# Shaping a minibinder for a biotin/lipoyl-binding protein

Our target was a biotin/lipoyl-binding protein from Bacillota. The site lay mostly on its beta strands, taking in a stretch near the start of the chain, another much further along, and several loops. Every structure and binding outcome you will meet here was computed, and none was measured.

The target sequence: MQYFKVTVNGKVYEVSVEEVAPGNTSANMAPPVTSAAPQVSAPNPAPAAAPVSPEIAAGEQVVPAPLGGTILQIDVKPGDQVTKGQVLLTLEALKMENEIVAPDNGTVGQIFVNPKDAVNTGDPLLSLRS

The starting minibinder, 75 residues long: SNSSYDDLVLKRVRVIIKGPTAKDRIELAEILVKFLRKLGIKPKVVVEPDAVTLNYEATGAQVKKFKAYLKALSG

Folding the sequences together gives this model.
């Protein structure tokens, strides 16, 4: 692991670069299949008009937008189970597609954005229930 | 001791950016992503509470160019 102290616009950053040891040992490329893939029926209709509280329930965390940009697509739905590093959505920024991945294993709680929405850095995209 | 074969070997690289604020970390991430795209690399951006992580696969030659770019930024 190698680190750099980078100064941009008078601000100091610490950048660490980690390389996987050289070799053809990519971790087994065959993904483990989940033992069962139960298909959940149609989702429940929208709840009654209760006031939306910004409070996050215990075990939920908000996934913020990493960059300002436009939502291209959302690859998950509320109630989906996700694994660490699984793509949740794709954001167009810096003239490229940025895949926003799950920070940890969990279940998608709420999705706060829609495809084609413009977002700013730090905007809530969705919540994960650990 | 590079050879042409070593330059063709793909490596997995994790880059962790720590800065004063989340906005600052993401701004640097944008700069580095632009550089990586010039090399033909499509990095994945992961935003964490205290850091922004870039993950990409690149050849040994491309990784060397990325490290040289970071060194140029560091002074």
């Amino acid at each position: 692991m190698q680190y750099f102290k980078v100064t941009v616009n008078g601000k100091v950053y610490e950048v660490s670069v980690e390389e996987v040891a050289p070799g053809n040992t990519s971790a087994n490329m065959a993904p483990p299949v989940t033992s069962a893939a139960p298909q959940v029926s149609a989702p429940n209709p929208a709840p009654a008009a209760a006031p939306v509280s910004p409070e996050i329930a215990a075990g939920e965390q908000v996934v913020p937008a990493p960059l300002g940009g436009t939502i291209l697509q959302i690859d998950v739905k509320p109630g989906d189970q996700v694994t660490k590093g699984q793509v949740l959505l794709t954001l167009e920024a810096l003239k490229m597609e940025n895949e926003i991945v799950a920070p940890d294993n969990g279940t998608v709680g709420q999705i706060f954005v829609n495809p084609k929405d413009a977002v700013n850095t730090g905007d809530p995209l969705l919540s994960l229930r650990s | 001791s590079n050879s042409s074969y070593d330059d063709l070997v793909l490596k997995r690289v994790r880059v962790i950016i720590k800065g004063p604020t989340a906005k600052d970390r993401i701004e640097l991430a944008e700069i580095l992503v632009k550089f990586l795209r010039k090399l033909g690399i499509k990095p994945k951006v992961v935003v964490e509470p205290d850091a922004v992580t870039l993950n990409y696969e690149a050849t040994g030659a491309q990784v060397k160019k990325f490290k040289a770019y970071l060194k140029a930024l560091s002074g």

In the starting model, the binder's first strand paired with the target backbone from Glu14 to Val20. Its second helix lay against target Phe4 and its neighbours, while its first helix and second strand reached from target Tyr13 across to Met96 and Val101. A script chose the mutations, always applying them to the running best.

## The paired strand and its neighbours

Let's begin with p.Arg12Leu + p.Lys71Ile. Binder Arg12, on the first strand, shared a backbone hydrogen bond with target Val20, and Lys71, on the second helix, only grazed target Phe4. The way I see it, the pair was a non-event for predicted binding, so the starting design stayed. Leu12 kept the bond and leaned on target Val20 and Pro22, and Ile71 settled against Phe4. Extra nonpolar contact here apparently counted for little.

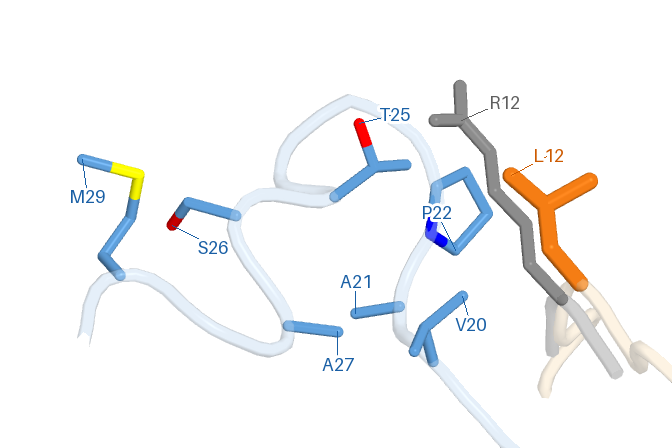
Binder p.Arg12Leu near target Val20 and Pro22, with the old side chain gray, the new one orange and the target's residues blue. In every panel, a dashed line is a polar contact in that particular model; the text counts only contacts that most of the models share.

Next came p.Lys11Gln + p.Arg12Phe + p.Lys71Glu, changing those same positions along with binder Lys11, which formed a salt bridge with target Glu19. This variant was predicted to bind about as well as the running best, and was set aside. Gln11 lost the bridge, Phe12 kept the backbone bond while meeting target Pro22 and Thr25, and Glu71 rested on Phe4. Gains and losses may have cancelled.

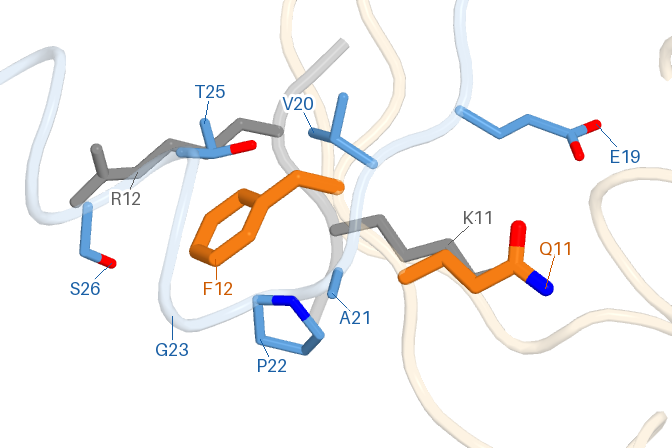
Binder p.Lys11Gln + p.Arg12Phe beside target Glu19, Val20, Pro22 and Thr25.

Now take p.Lys18Arg + p.Tyr56Phe. Binder Lys18 paired backbones with target Glu14, while Tyr56, on the third strand, had no lasting target contact. The computed binding verdict was steady, and neither mutation was kept. Arg18 preserved the pairing, Phe56 stayed out of the interface, and binder Glu30 picked up target Met96. Both swaps were conservative, which probably explains the result.

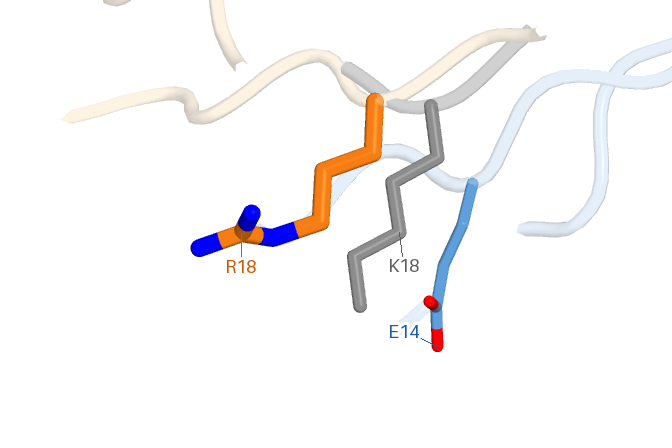
Binder p.Lys18Arg opposite target Glu14.

In p.Arg14Leu + p.Lys18Val + p.Leu70Phe, position 18 changed alongside binder Arg14, which held target Glu18 by a backbone bond and a salt bridge, and Leu70, which sat against target Phe4 and Val15. With these present, the binder's hold was expected to loosen, and the design was dropped. It could not be placed reliably on the target. Lost charges or crowding by the new ring are both possible causes.

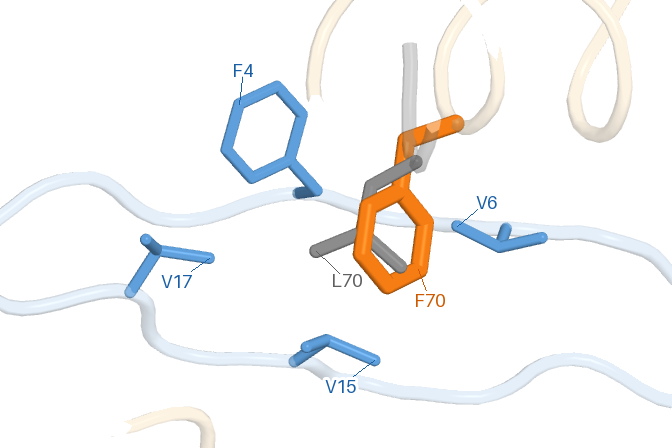
Binder p.Leu70Phe among target Phe4, Val6, Val15 and Val17.

Then came p.Ile16Leu + p.Ile17Leu + p.Asp24Thr. Binder Ile16 paired with target Ser16, and Ile17 skimmed target residues 13 to 15. Asp24, on the first helix, touched target Lys11 and Tyr13, with a salt bridge to the former and a hydrogen bond to the latter. The predicted effect was neutral for binding, leaving the running best unchanged. Leu16 kept the pairing, Leu17 reached Val15, and Thr24 retained only packing with Tyr13. The aspartate's polar links seemed dispensable, or were compensated.

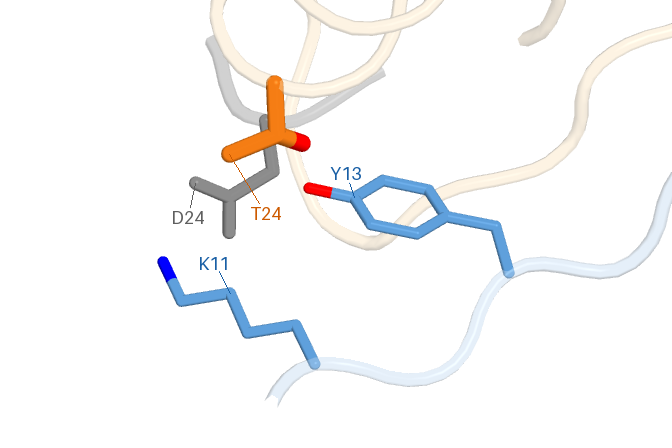
Binder p.Asp24Thr beside target Lys11 and Tyr13.

The binder was next altered by p.Arg12Glu + p.Pro43Ala, replacing the backbone partner of target Val20 and a loop proline resting on target Met96. Its modelled grip was kept as it was, and the starting design remained. Glu12 held the backbone bond, Ala43 merely brushed target Glu97, and binder Lys71 moved against Phe4. Notice that position 12 had now accepted aliphatic, aromatic and acidic residues, probably because its main chain did the work.

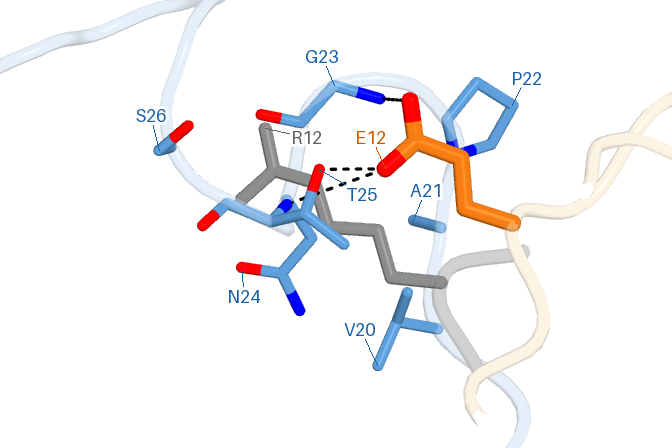
Binder p.Arg12Glu near target Val20, Pro22 and Thr25.

## The helices and the second strand

Consider p.Leu28Met + p.Lys44Arg. Binder Leu28, on the first helix, nestled against target Val6 and Tyr13, and Lys44, on the second strand, lay along target Glu99. The way I see it, this was a gain for predicted binding, and it became the running best. Met28 touched the same partners, while Arg44 added a salt bridge to Glu99. Arginine's broad charged group suits a carboxylate, but flexible methionine may also have fitted better, and we can't separate the two.

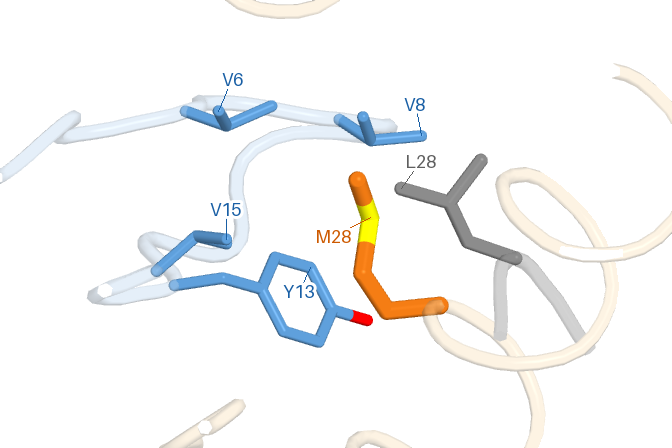
Binder p.Leu28Met among target Val6, Val8, Tyr13 and Val15.

On that background came p.Leu70Trp + p.Lys71Ile, where binder Leu70 contacted target Phe4 and Val15 and Lys71 scarcely reached Phe4. The variant was predicted to bind less avidly than the running best, and was discarded. No dependable arrangement of the complex emerged. Since Ile71 had been tolerated earlier, I suspect the tryptophan: both designs with a ring at position 70 had suffered, suggesting limited room.

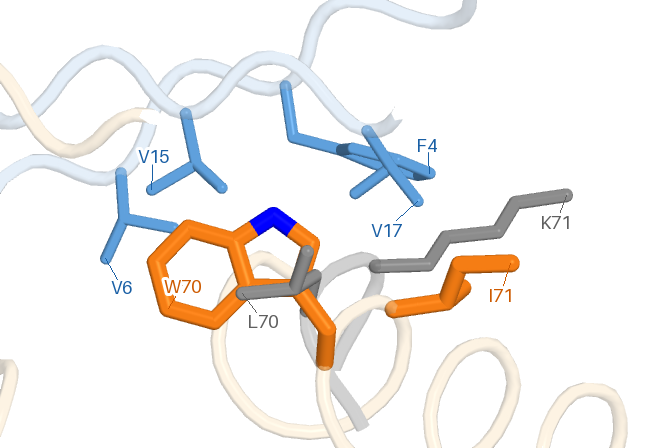
Binder p.Leu70Trp + p.Lys71Ile by target Phe4, Val6, Val15 and Val17.

What about p.Gly19Trp + p.Met28Tyr? Binder Gly19, in a loop, lightly touched target Val12 and Tyr13, and Met28 lay on target Val6 and Tyr13. The computed verdict was that binding worsened greatly, so both were rejected. The model gave no trustworthy contacts to inspect. Two large rings may have crowded the area around Tyr13, or the loop may have needed glycine's flexibility.

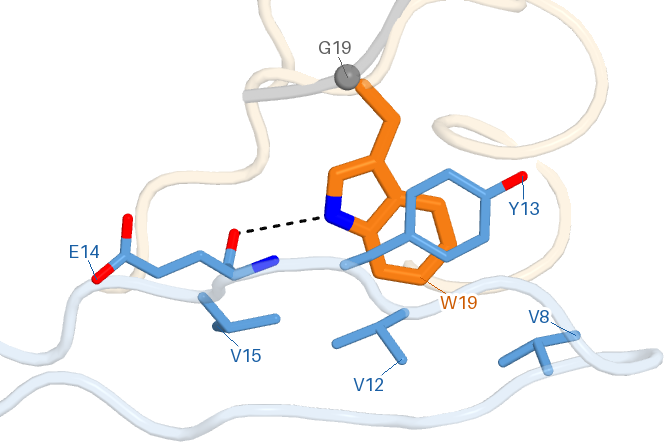
Binder p.Gly19Trp near target Val12, Tyr13 and Glu14.

With p.Ile31Val + p.Arg44Gly, the changes fell on binder Ile31, which just reached target Val8, and Arg44, the salt-bridge partner of target Glu99. Given both mutations, the hold was expected to loosen, and the running best stood. Neither new residue kept a stable target contact. Binder Val45 also lost its backbone bond to Glu99 and its packing with Met96 and Asn98. Glycine supports strands poorly, so it may have unsettled its neighbour as well as removing the bridge.

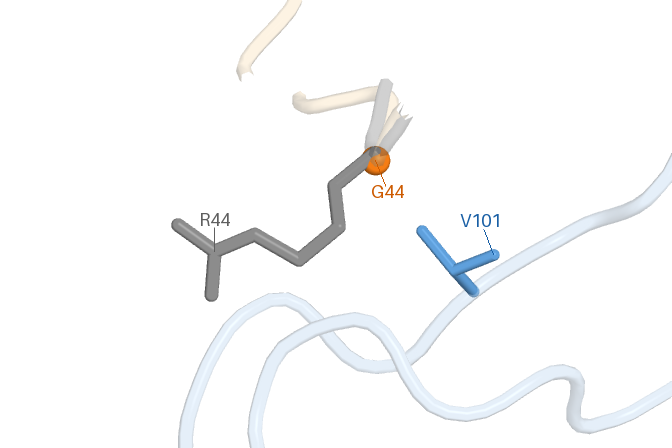
Binder p.Arg44Gly near target Val101, with the old binder laid onto the new pose.

The design p.Lys18Arg + p.Ser74Ala revisited the backbone partner of target Glu14 and changed binder Ser74, which hydrogen-bonded to the backbone of target Lys5. Its effect on predicted binding was neutral, and it was not carried forward. Arg18 paired as before and Ala74 lost the bond, while binder Ile26 and Val47 gained contact with target Leu94 and Asn98, respectively. The serine's bond did not look essential.

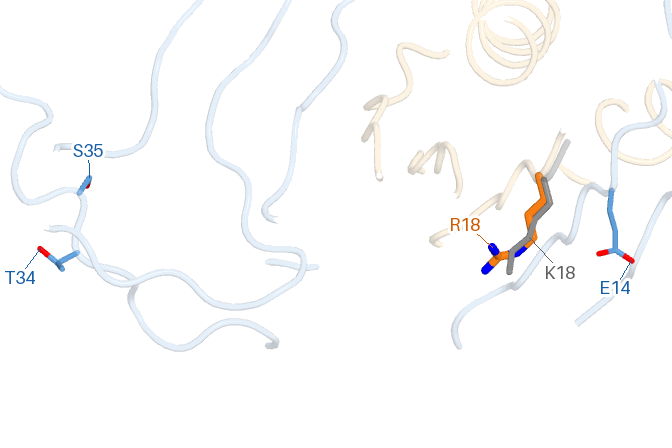
Binder p.Lys18Arg with target Glu14, Thr34 and Ser35.

Now follow the charges in p.Leu10Lys + p.Arg44Glu + p.Lys67Glu. Binder Leu10 grazed target Pro22, and Arg44 bridged to target Glu99. Lys67, on the second helix, bridged to target Glu19, hydrogen-bonded to Gln2 and touched Phe4. So altered, the binder had a looser predicted grip and was dropped. Its position on the target was uncertain, but putting glutamates opposite two target glutamates plausibly turned attraction into repulsion.

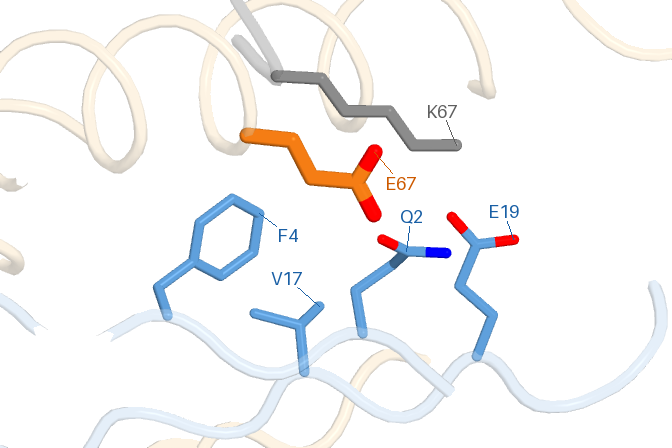
Binder p.Lys67Glu among target Gln2, Phe4, Val17 and Glu19.

## The target's Leu94 to Val101 stretch and the Tyr13 patch

That brings us to p.Ile16Thr + p.Lys18Arg + p.Glu30Tyr. Binder Ile16 and Lys18 paired with target Ser16 and Glu14, and Glu30, on the first helix, leaned on target Leu94. As I see it, this was a large gain for predicted binding, and all three entered the running best. Both backbone pairings persisted, and Tyr30 covered target Leu94 and Met96. Binder Val47 also met target Asn98, and Lys67 met target Val17. A ring should suit the nonpolar Leu94 and Met96 better than a carboxylate, and earlier Arg18 designs had changed little. Still, neither Tyr30 nor the strand-friendly Thr16 was tested alone.

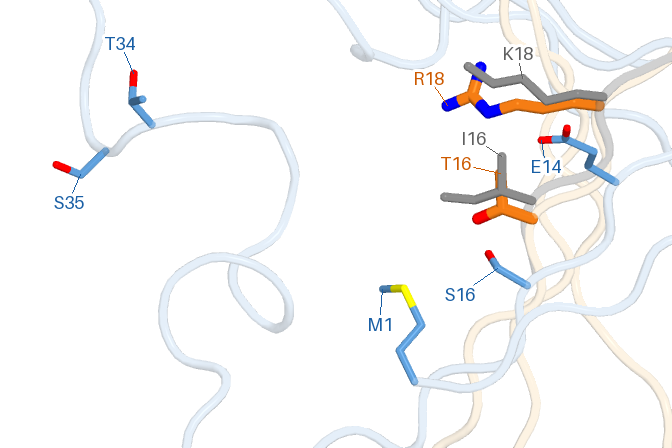
Binder p.Ile16Thr + p.Lys18Arg opposite target Ser16 and Glu14.

Next was p.Arg37Tyr + p.Ser74Val. Binder Arg37, on the first helix, hydrogen-bonded to the backbone of target Lys95, as Ser74 did to that of target Lys5. This variant was predicted to bind far less avidly than the running best, and was rejected. Yet Tyr37 kept its bond, Val74 lost one that had seemed expendable, and binder Val9 gained target Pro22. The contacts don't explain so large a fall.

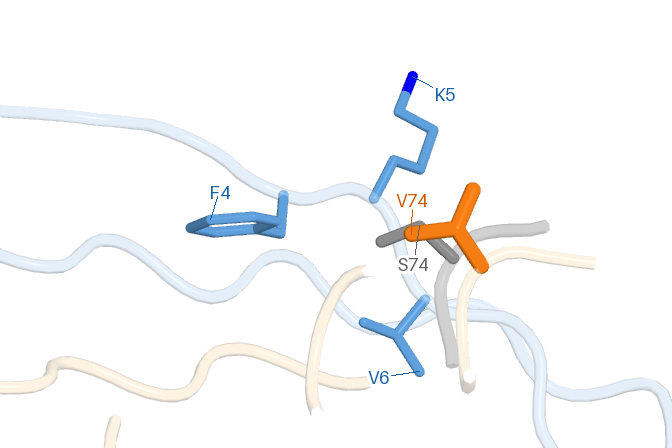
Binder p.Ser74Val beside target Phe4, Lys5 and Val6.

In p.Glu48Tyr + p.Lys71Arg, the old binder residues were Glu48, on the second strand against target Val101, and Lys71, at the fringe of target Phe4. The computed verdict was improved binding, making this the running best. Tyr48 stayed on Val101 and Arg71 settled onto Phe4, although binder Val15, Val46 and Val47 lost packing with target Val17, Val101 and Asn98, respectively. Other residues at position 71 had reached Phe4 without evident benefit, so I lean toward tyrosine being a better neighbour for valine, though nothing isolated it.

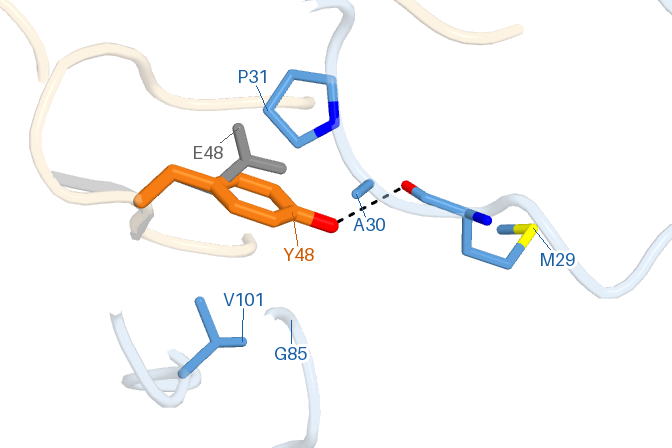
Binder p.Glu48Tyr near target Met29, Gly85 and Val101.

Then p.Arg18Leu + p.Arg37Val replaced the binder arginines bonded to the backbones of target Glu14 and Lys95. With this pair present, the hold was expected to loosen sharply, and it was not kept. Leu18 maintained the pairing, but Val37 lost its bond and only brushed target Met96. Binder Val45 left Met96, while Val46 regained target Val101. Tyr37 had kept the bond in a design that also fared badly, so arginine's charge or reach may matter, though both designs carried a second mutation.

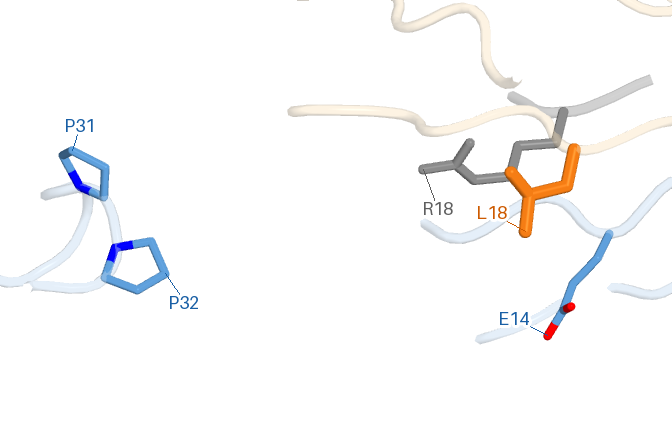
Binder p.Arg18Leu by target Glu14, Pro31 and Pro32.

Now look at p.Gly19Asp + p.Met28Leu. Binder Gly19 skirted target Val12 and Tyr13, and Met28 contacted target Val6 and Tyr13. The predicted effect was strongly unfavorable for binding, so the running best stayed. Both new residues lay against Tyr13, but Leu28 missed Val6. Binder Phe66 and Lys67 lost target Val17, and Leu70 lost target Val15. In exchange, binder Val15 and Val46 regained their partners, and Leu73 paired backbones with target Thr7. Leucine at position 28 had reached Val6 in the starting design, so replacing glycine may have shifted the binder.

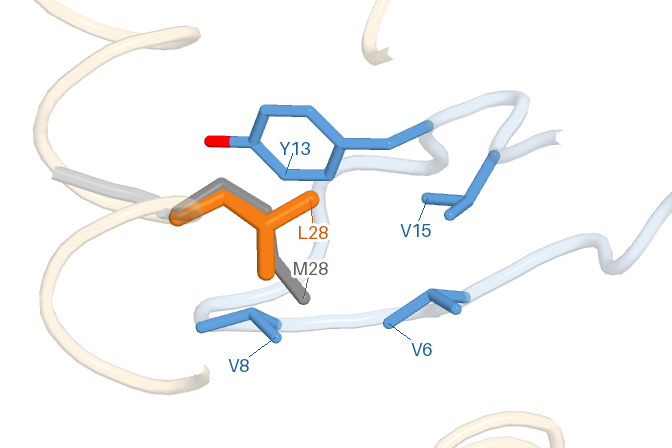
Binder p.Met28Leu among target Val6, Val8, Tyr13 and Val15.

## The whole interface

The best design overall carried p.Ile16Thr + p.Lys18Arg + p.Leu28Met + p.Glu30Tyr + p.Lys44Arg + p.Glu48Tyr + p.Lys71Arg. Its predicted binding was far better than that of the starting design, and its interface was modelled with confidence.

Its sequence: SNSSYDDLVLKRVRVTIRGPTAKDRIEMAYILVKFLRKLGIKPRVVVYPDAVTLNYEATGAQVKKFKAYLRALSG

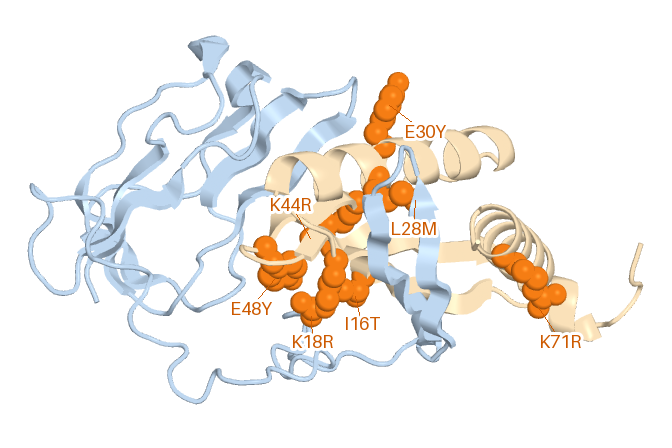
The whole final complex, with the target pale blue, the binder pale orange and the side chains that differ from the start as orange spheres.

So what does this target want? The predictions favored backbone pairing along two edges: binder positions 12, 14, 16 and 18 with target Val20 to Glu14, and binder Val45 and Val47 with target Glu99 and Val101. Side-chain identity mattered little at position 12.

They also favored positive residues facing target glutamates, notably binder Arg44 at Glu99 and Lys67 at Glu19, and keeping Arg37 by the target's Lys95 backbone. On nonpolar surfaces, the preferred binders had Met28 against target Val6 and Tyr13, Tyr30 over Leu94 and Met96, Tyr48 on Val101, and Leu70 against Phe4 and Val15.

The predictions argued against rings at binder position 70, glycine at 44, acids at 44 and 67, and replacing Gly19 and Met28. Because every mutation came with others, treat these as preferences inferred from combinations.